Q: What chemical problem does this site on Saccharomyces COP9 signalosome complex subunit 9 pose for a nanobody?

A: It spans a helix and neighbouring strands, where nonpolar side chains lie among polar and charged ones. A binder has to cover the greasy parts while compensating any polar groups it takes away from water.

Q: Here are the sequences, each numbered sequentially, without an antibody numbering scheme.

Target: MREETIRALEEPHKYHYKAEWLESKDLDERQLFEIFAFGNIKDVPEDTTLTSSMRSKLEKLTLITLSETYNELTYENIRKQCQIEDNSIIENHLIQLQDIFKVEIDSVNLSIIFLKRLDCRDVYCNERELVVIENPRVTKECLVNNLRKWKIKLKQDILDQSK

Starting nanobody: EVQLVESGGGLVQPGGSLRLSCAASGSSFRIYSSAWYRQAPGKGRELVAGINSGGGTNYADSVKGRFTISRDNAKNTLYLQMNSLRPEDTAVYYCAFLVAPPGSNLLQPYWGQGTLVTVSS

Predicted starting complex, target first:
């Protein structure tokens, strides 16, 4: 894997990888950018080796996805879903993610309360065929854009047939 | 509202020492846990050292034995003593706190703005 790709996947405060995914020409690098853009730690193939910094980034990316789904999660659920062994790692990640979301930590119930979202993960909109992620999240905006693309394609196909 | 201000960064020769400080100020608050992070050029931000609510410490492997984290609760100040500095320790160092108002169990994280440490050859 190229040093440039490793640096991108480890880049601090970088949580968007769709551009790199679209521009990648090597299959192995494209698969990693796909996971870092749209996927979670659980989507990493068994034969893939991550540096510790890349693994830490993917733990944080998974946590961002969870924040988009839930208003509150326990430390236990986060440990299981992010594959994190120690609650202190979760706390360190939350500190690092203050540009993405604001949280409160309930130290009695051992839970994370997501208060405000400042940014979100990349959204898959059928820009390129996925090779790793099987069930990407699709937003209403992506669905509308896909219908517009299909409308244009259908219109063109009808015109071509009428020739 | 809590503000964190780092100080003590600067230029130092290899083998030298620096002591970083991070003072927390603001309304009444209680510090639950604290950590130092760093970001070197071309690298991701990494945990350097942490101190949890019970006073337990942890260190990145790359700094273990050379760096010491400590906290003065009376002054709400976090310290990082950096000894035997190497060129690879060159980075912007950030402090971070998990804090709560008195009588509250709801913690919120805060970052400092960072202080530059340069270890020149």
């Amino acid at each position: 894997m190229r040093e440039e790709t490793i640096r991108a996947l480890e880049e601090p405060h970088k949580y968007h990888y769709k551009a790199e995914w679209l521009e990648s020409k090597d299959l192995d690098e494209r698969q990693l950018f796909e996971i870092f853009a749209f996927g979670n730690i659980k989507d990493v193939p068994e034969d893939t080796t991550l540096t510790s910094s890349m693994r830490s980034k993917l733990e944080k990316l998974t946590l961002i996805t969870l924040s988009e789904t839930y208003n509150e999660l326990t430390y236990e659920n986060i440990r299981k879903q992010c594959q994190i062994e120690d609650n202190s790692i979760i706390e360190n990640h939350l500190i690092q993610l203050q540009d993405i979301f604001k949280v409160e930590i309930d130290s009695v119930n051992l839970s994370i309360i997501f208060l405000k979202r400042l940014d979100c993960r990349d959204v898959y909109c059928n820009e390129r065929e996925l090779v790793v992620i099987e069930n990407p999240r699709v937003t209403k905006e992506c669905l509308v854009n896909n219908l517009r693309k299909w409308k244009i394609k259908l219109k063109q196909d009808i015109l071509d047939q009428s020739k | 509202e809590v503000q964190l201000v780092e100080s003590g960064g600067g230029l130092v020769q290899p083998g030298g020492s620096l002591r970083l400080s991070c003072a927390a100020s603001g309304s009444s608050f209680r510090i639950y846990s604290s950590a130092w992070y760093r970001q070197a050029p071309g690298k991701g931000r990494e945990l350097v050292a942490g101190i949890n609510s019970g006073g337990g410490t942890n260190y990145a492997d790359s700094v273990k034995g050379r760096f010491t984290i400590s906290r003065d609760n009376a002054k709400n100040t976090l310290y990082l003593q950096m000894n035997s500095l190497r060129p690879e320790d060159t980075a912007v160092y950030y402090c971070a706190f998990l804090v709560a108002p008195p009588g509250s169990n709801l913690l919120q994280p805060y970052w400092g703005q960072g202080t530059l440490v340069t270890v020149s050859s």

What are the comparisons based on?

A: All structures and outcomes are computed, with each effect resting on how a prediction rates the interface. Every step makes replacements in the binder and is compared with the running best.

Q: Binder Ala96, in CDR3, grazes target Ile95. Would A96D likely compromise the binder's hold?

A: Yes, the predicted hold weakens, so the starting design stays. The variant cannot be placed reliably, but a charge beside a nonpolar side chain is plausibly costly.

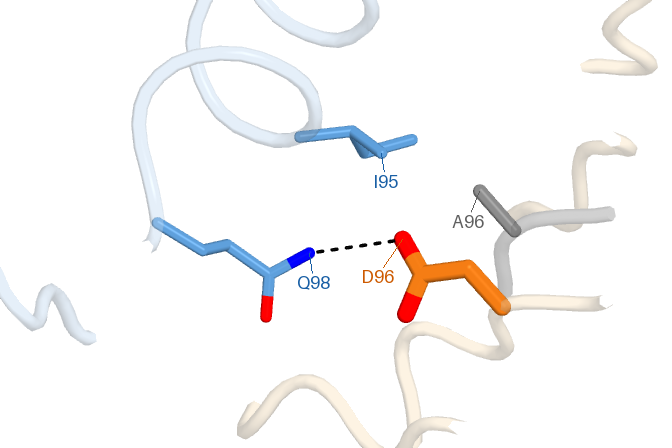
A96D near target Ile95 and Gln98, with the old side chain gray, the new one orange and target residues blue. Dashes in these pictures mark polar contacts in a single prediction; some don't hold up in repeat predictions, and the text doesn't count them.

Q: Ala35, in CDR1, lightly touches target Asn92. Could A35V cost the binder some grip?

A: Yes, the modelled grip loosens, and alanine stays. No dependable pose emerges; perhaps a branched side chain lacks room here.

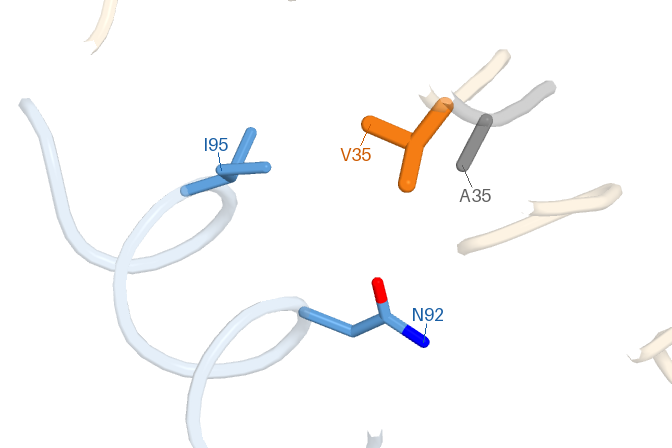
A35V beside target Asn92 and Ile95.

Q: Leu106, in CDR3, rests against target Glu104 and Asp106. Does L106E weaken or strengthen the grip?

A: It strengthens the predicted grip and becomes the running best. Glu106 sits in a different spot, against target Lys102 and Leu115, and forms a salt bridge with Lys116. The lysines probably attract it away from the acidic patch. Elsewhere, binder Asn58 gains a hydrogen bond to target Ser88 and binder Leu98 meets target Leu94, while two framework contacts are lost.

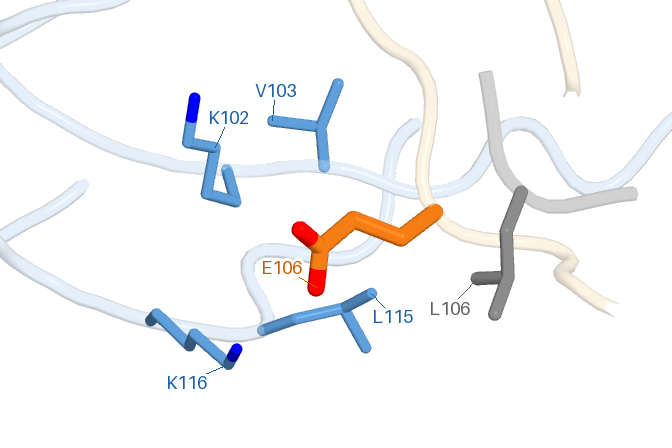
L106E with target Lys102, Val103, Leu115 and Lys116, the old binder overlaid on the new pose.

Q: Ser33, in CDR1, hydrogen-bonds to target Asn92; Asn105, in CDR3, touches target Glu104; and Glu106 pairs with target Lys116. True or false: with S33A/N105R/E106L, the binder no longer binds as well as the running best.

A: True, it is predicted to bind less well and is dropped. Ala33 contacts target Glu91, Arg105 lies on Val108, and Leu106 returns to Glu104. Binder Leu107 loses a backbone hydrogen bond to target Val103, suggesting that the loop slips, though no one replacement can be blamed.

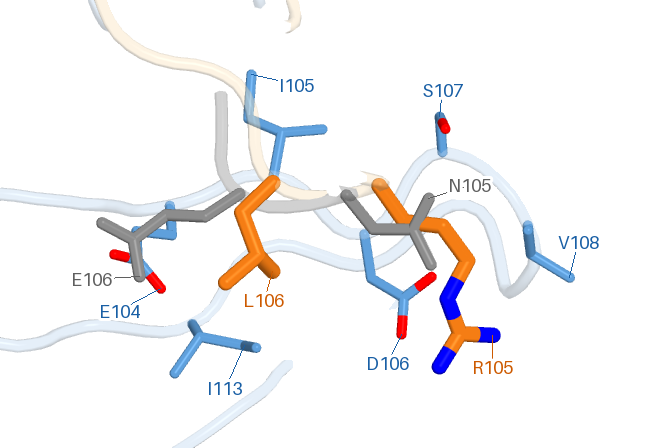
E106L/N105R with target Glu104, Asp106 and Val108, the old binder overlaid on the new pose.

Q: Tyr32, in CDR1, leans on target Ile105. Asn58, in CDR2, hydrogen-bonds to target Ser88 and touches Ile89. Tighter or looser binding after Y32N/N58H?

A: Much looser in the prediction, so neither is kept. The placement is uncertain, and either losing the tyrosine ring or disturbing the hydrogen bond could be responsible.

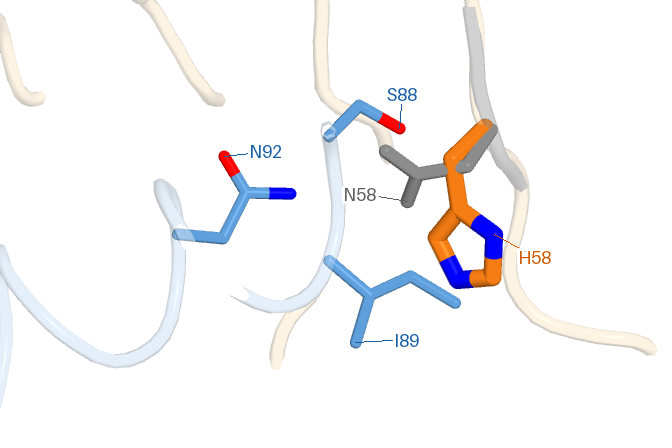
N58H near target Ser88, Ile89 and Asn92, the variant overlaid on the earlier pose.

Q: Tyr32 still contacts target Ile105, and Thr57, in CDR2, brushes target Asp86 and Ser88. Claim: the Y32L/T57I variant and the running best bind about equally. True or false?

A: False; its computed binding is far worse, and it is discarded. Without a trustworthy pose, contacts cannot explain why, although this step and the previous one both remove Tyr32.

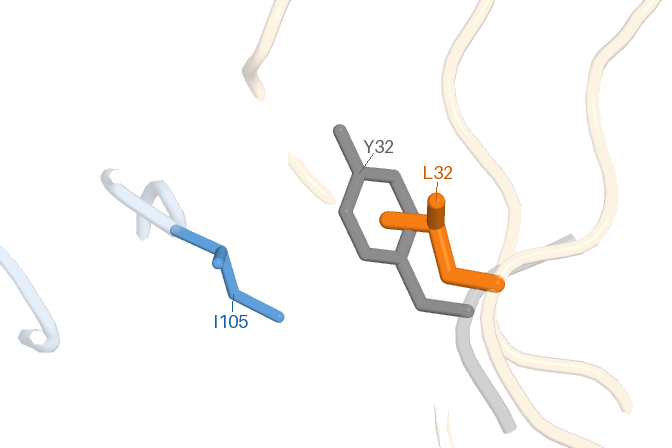
Y32L beside target Ile105.

Q: Glu106 lies along target Lys102 and Leu115 and pairs with Lys116, while Gln108, also in CDR3, just reaches Lys102. Would E106M/Q108D likely compromise the hold?

A: Unlikely; the predicted hold tightens, and both carry forward. Met106 keeps the packing on target Lys102 and Leu115 but gives up the salt bridge, while Asp108 forms one with Lys102. The loop thus still offers an acid to a lysine, which may offset the loss, but the two effects are not separated.

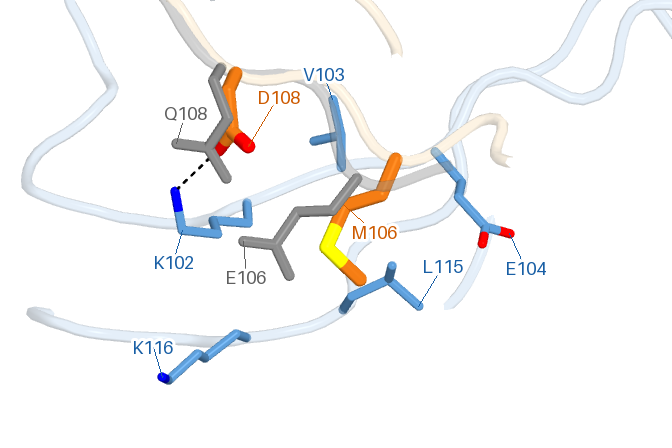
E106M/Q108D with target Lys102, Leu115 and Lys116.

Q: In CDR3, Asn105 touches target Glu104, Met106 covers target Lys102 and Leu115, and Pro109 sits on target Ile95 and Gln98. Could N105R/M106E/P109A cost some grip?

A: No, the modelled grip tightens, giving a new running best. Arg105 forms a salt bridge with target Glu104, and Glu106 restores the one with Lys116. Ala109 keeps proline's contacts and adds a backbone hydrogen bond to target Gln98. With Asp108, three loop charges now meet opposite charges, a likely source of the gain, though the credit belongs to the set.

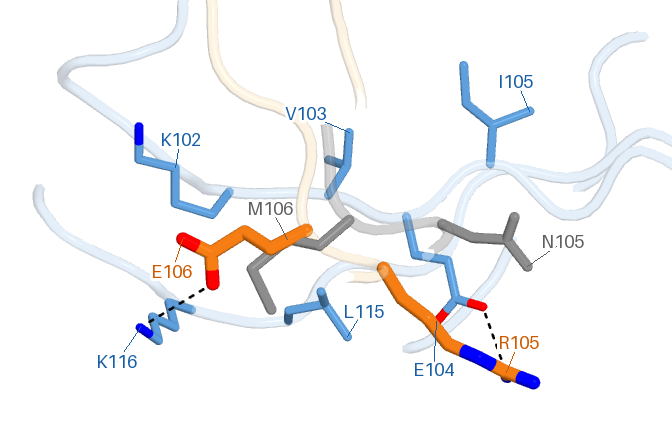
M106E/N105R with target Lys102, Glu104, Leu115 and Lys116.

Q: Tyr32 rests on target Ile105. Does Y32L alone weaken or strengthen the grip?

A: It greatly weakens the predicted grip, so tyrosine remains. Leu32 hardly reaches Ile105. Binder Glu106 also stops packing against target Lys116, while binder Arg105 picks up target Leu115. Being nonpolar is apparently not enough here; tyrosine's reach and shape seem to matter.

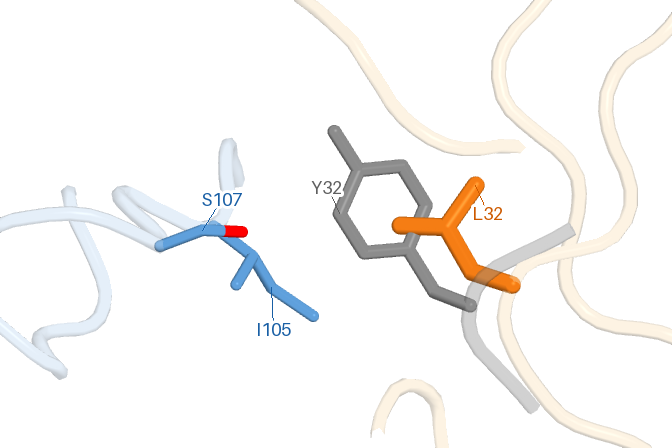
Y32L near target Ile105 and Ser107.

Q: Besides Tyr32 on target Ile105 and Glu106 paired with target Lys116, there is Gly50, in CDR2, skimming target Asn92. True or false: with Y32V/G50T/E106H, the binder no longer binds as well as the running best.

A: True, it is expected to bind far less well and is set aside. No reliable pose is found. Losing the ring, losing the acid and adding bulk near Asn92 could each contribute.

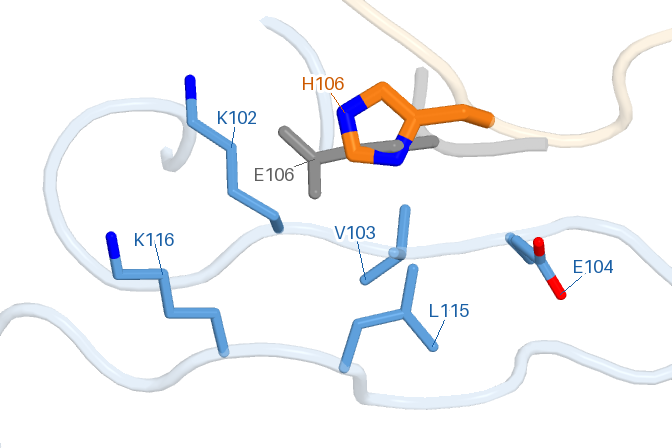
E106H near target Lys102, Leu115 and Lys116.

Q: Asn58 now hydrogen-bonds to target Ser88 and Asn92, while Glu106 and Asp108 pair with target Lys116 and Lys102. Tighter or looser after N58D/E106S/D108T?

A: Far looser by prediction, and none is retained. Asp58 makes neither hydrogen bond, Ser106 and Thr108 only graze the target, and both salt bridges vanish. Removing polar anchors on both the helix and the strands probably explains it.

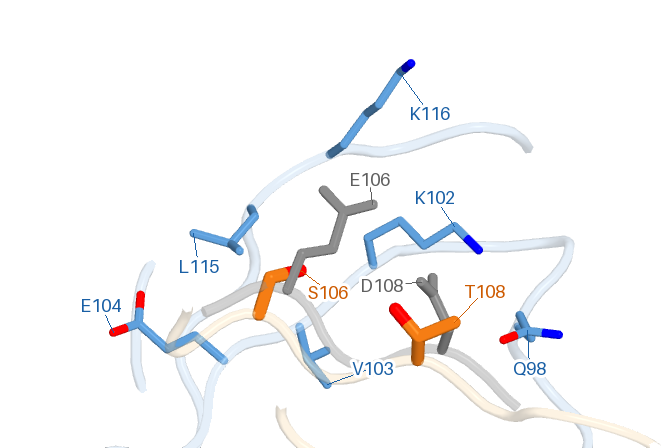
E106S/D108T with target Gln98, Lys102, Leu115 and Lys116.

Q: Asn52, in CDR2, contacts target Ser88, and Glu106 touches target Lys102, Leu115 and Lys116. Claim: the N52S/E106R variant and the running best bind about equally. True or false?

A: False; the variant is modelled to bind worse and is not kept. Ser52 preserves the Ser88 contact, but Arg106 retains only Lys102. A positive charge between lysines is the likelier culprit, though it is not isolated.

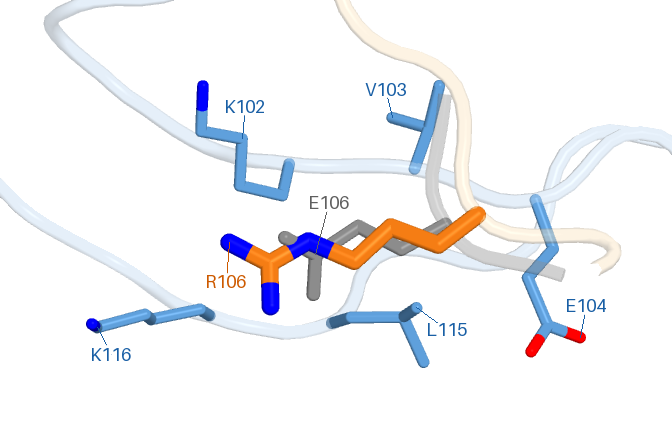
E106R with target Lys102, Leu115 and Lys116.

Q: Tyr32 meets target Ile105, Ser33 now only brushes target Glu91, Asn92 and Ile95, and Asn58 bonds to target Ser88 and Asn92. Would Y32H/S33N/N58S likely compromise the hold?

A: Yes, severely in the prediction, so the running best stands. His32 still contacts Ile105, Asn33 touches Glu91 and hydrogen-bonds to Asn92, and Ser58 keeps only the bond to Ser88. These modest changes do not readily explain so large a drop.

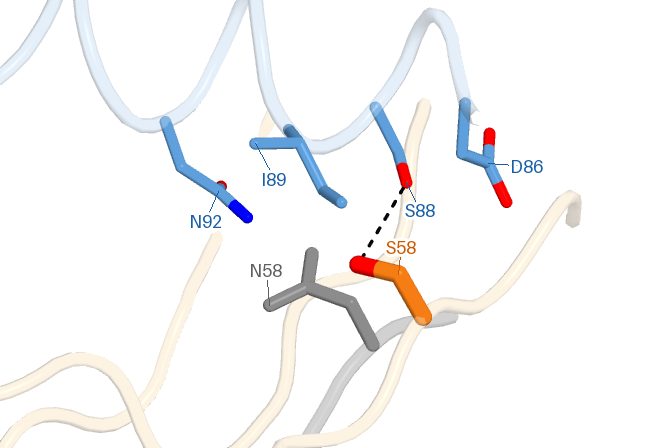
N58S near target Ser88, Ile89 and Asn92.

Q: Glu106 and Asp108 pair with the target's lysines, and the backbone of Ala109 bonds to target Gln98. Could E106I/D108P/A109P cost some grip?

A: Yes, the computed grip loosens greatly, and the variant is dropped. Its pose is uncertain. Both acids are gone, and consecutive prolines, which restrict the backbone and cannot donate hydrogen bonds, may distort the loop.

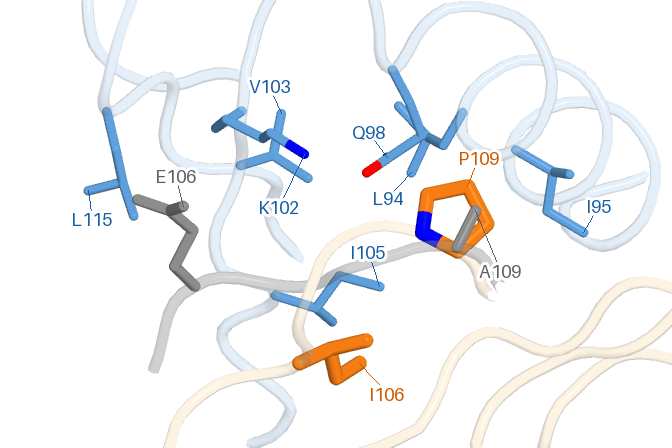
E106I/A109P with target Ile95, Gln98, Lys102 and Leu115, the variant overlaid on the earlier pose.

Q: Ser33 and Asn58 sit by target Asn92. Leu107, in CDR3, lies on target Val103 and Ile105, bonding backbone to backbone with Val103. Does S33N/N58Y/L107F weaken or strengthen the grip?

A: It sharply weakens the predicted grip, and all three are left behind. The variant has no convincing placement. Every side chain grows, so crowding is a possible cause.

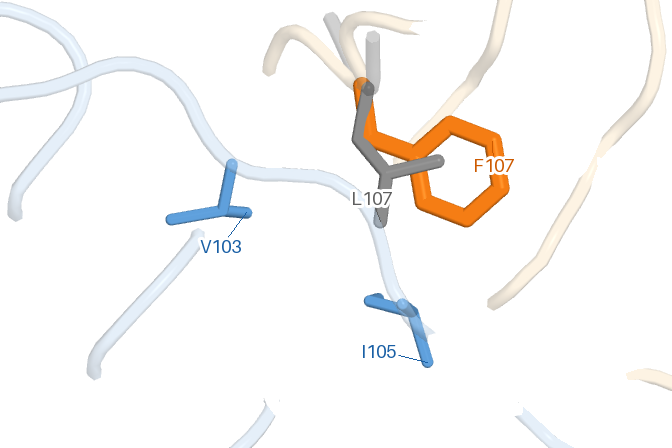
L107F beside target Val103 and Ile105.

Q: Glu106 lies against target Lys102 and Leu115 and bridges to Lys116. True or false: with E106L alone, the binder no longer binds as well as the running best.

A: True, it is predicted to bind less well, and glutamate stays. Leu106 still touches Lys102 and Leu115 but loses Lys116, suggesting that the charge pair adds something packing does not supply.

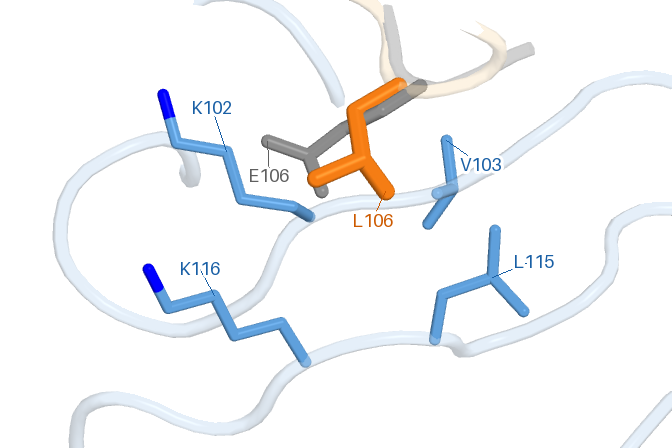
E106L with target Lys102, Leu115 and Lys116.

Q: Ser33 makes only glancing contact with target Glu91, Asn92 and Ile95. Tighter or looser after S33R?

A: Much looser in the model, so serine remains. Arg33 gains a salt bridge with target Glu91, a hydrogen bond to Asn92 and contact with Ser88. However, binder Asn52 loses target Ser88, and binder Asn58 loses both its contact with target Ile89 and its bond to Asn92. The long side chain seems to displace CDR2, costing more than it adds.

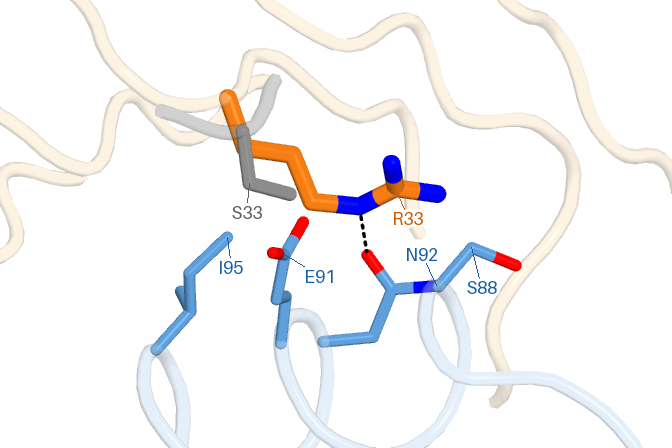
S33R with target Ser88, Glu91, Asn92 and Ile95.

Q: Which design comes out best overall?

A: The one carrying N105R/L106E/Q108D/P109A, all in CDR3. It is predicted to bind far better than the start, with moderate confidence in the interface.

Final nanobody: EVQLVESGGGLVQPGGSLRLSCAASGSSFRIYSSAWYRQAPGKGRELVAGINSGGGTNYADSVKGRFTISRDNAKNTLYLQMNSLRPEDTAVYYCAFLVAPPGSRELDAYWGQGTLVTVSS

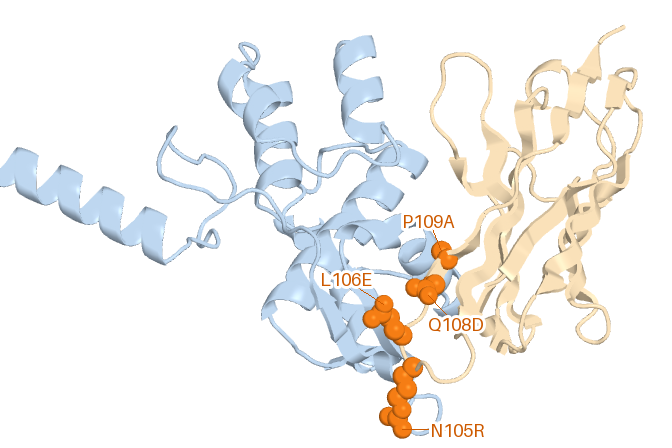
The final complex, with the target pale blue, the binder pale orange and side chains that differ from the start as orange spheres.

Q: What does this target want from a binder?

A: On the strands, the predictions favor matching charges: binder Glu106 for target Lys116, Asp108 for Lys102, and Arg105 for Glu104. Only the glutamate's benefit is shown in isolation. They also favor Tyr32 against target Ile105, with binder Leu107 covering target Val103 and Ile105.

On the helix, the best model surrounds target Ile95 with binder Tyr37, Ala96, Leu98, Ala109 and Trp111, while binder Asn58 hydrogen-bonds to target Ser88 and Asn92. The predictions favor keeping binder positions 33, 35 and 96 small. They argue against an acid at 96, shrinking Tyr32, stripping the acids from CDR3, or adding a salt bridge at the expense of neighbouring contacts.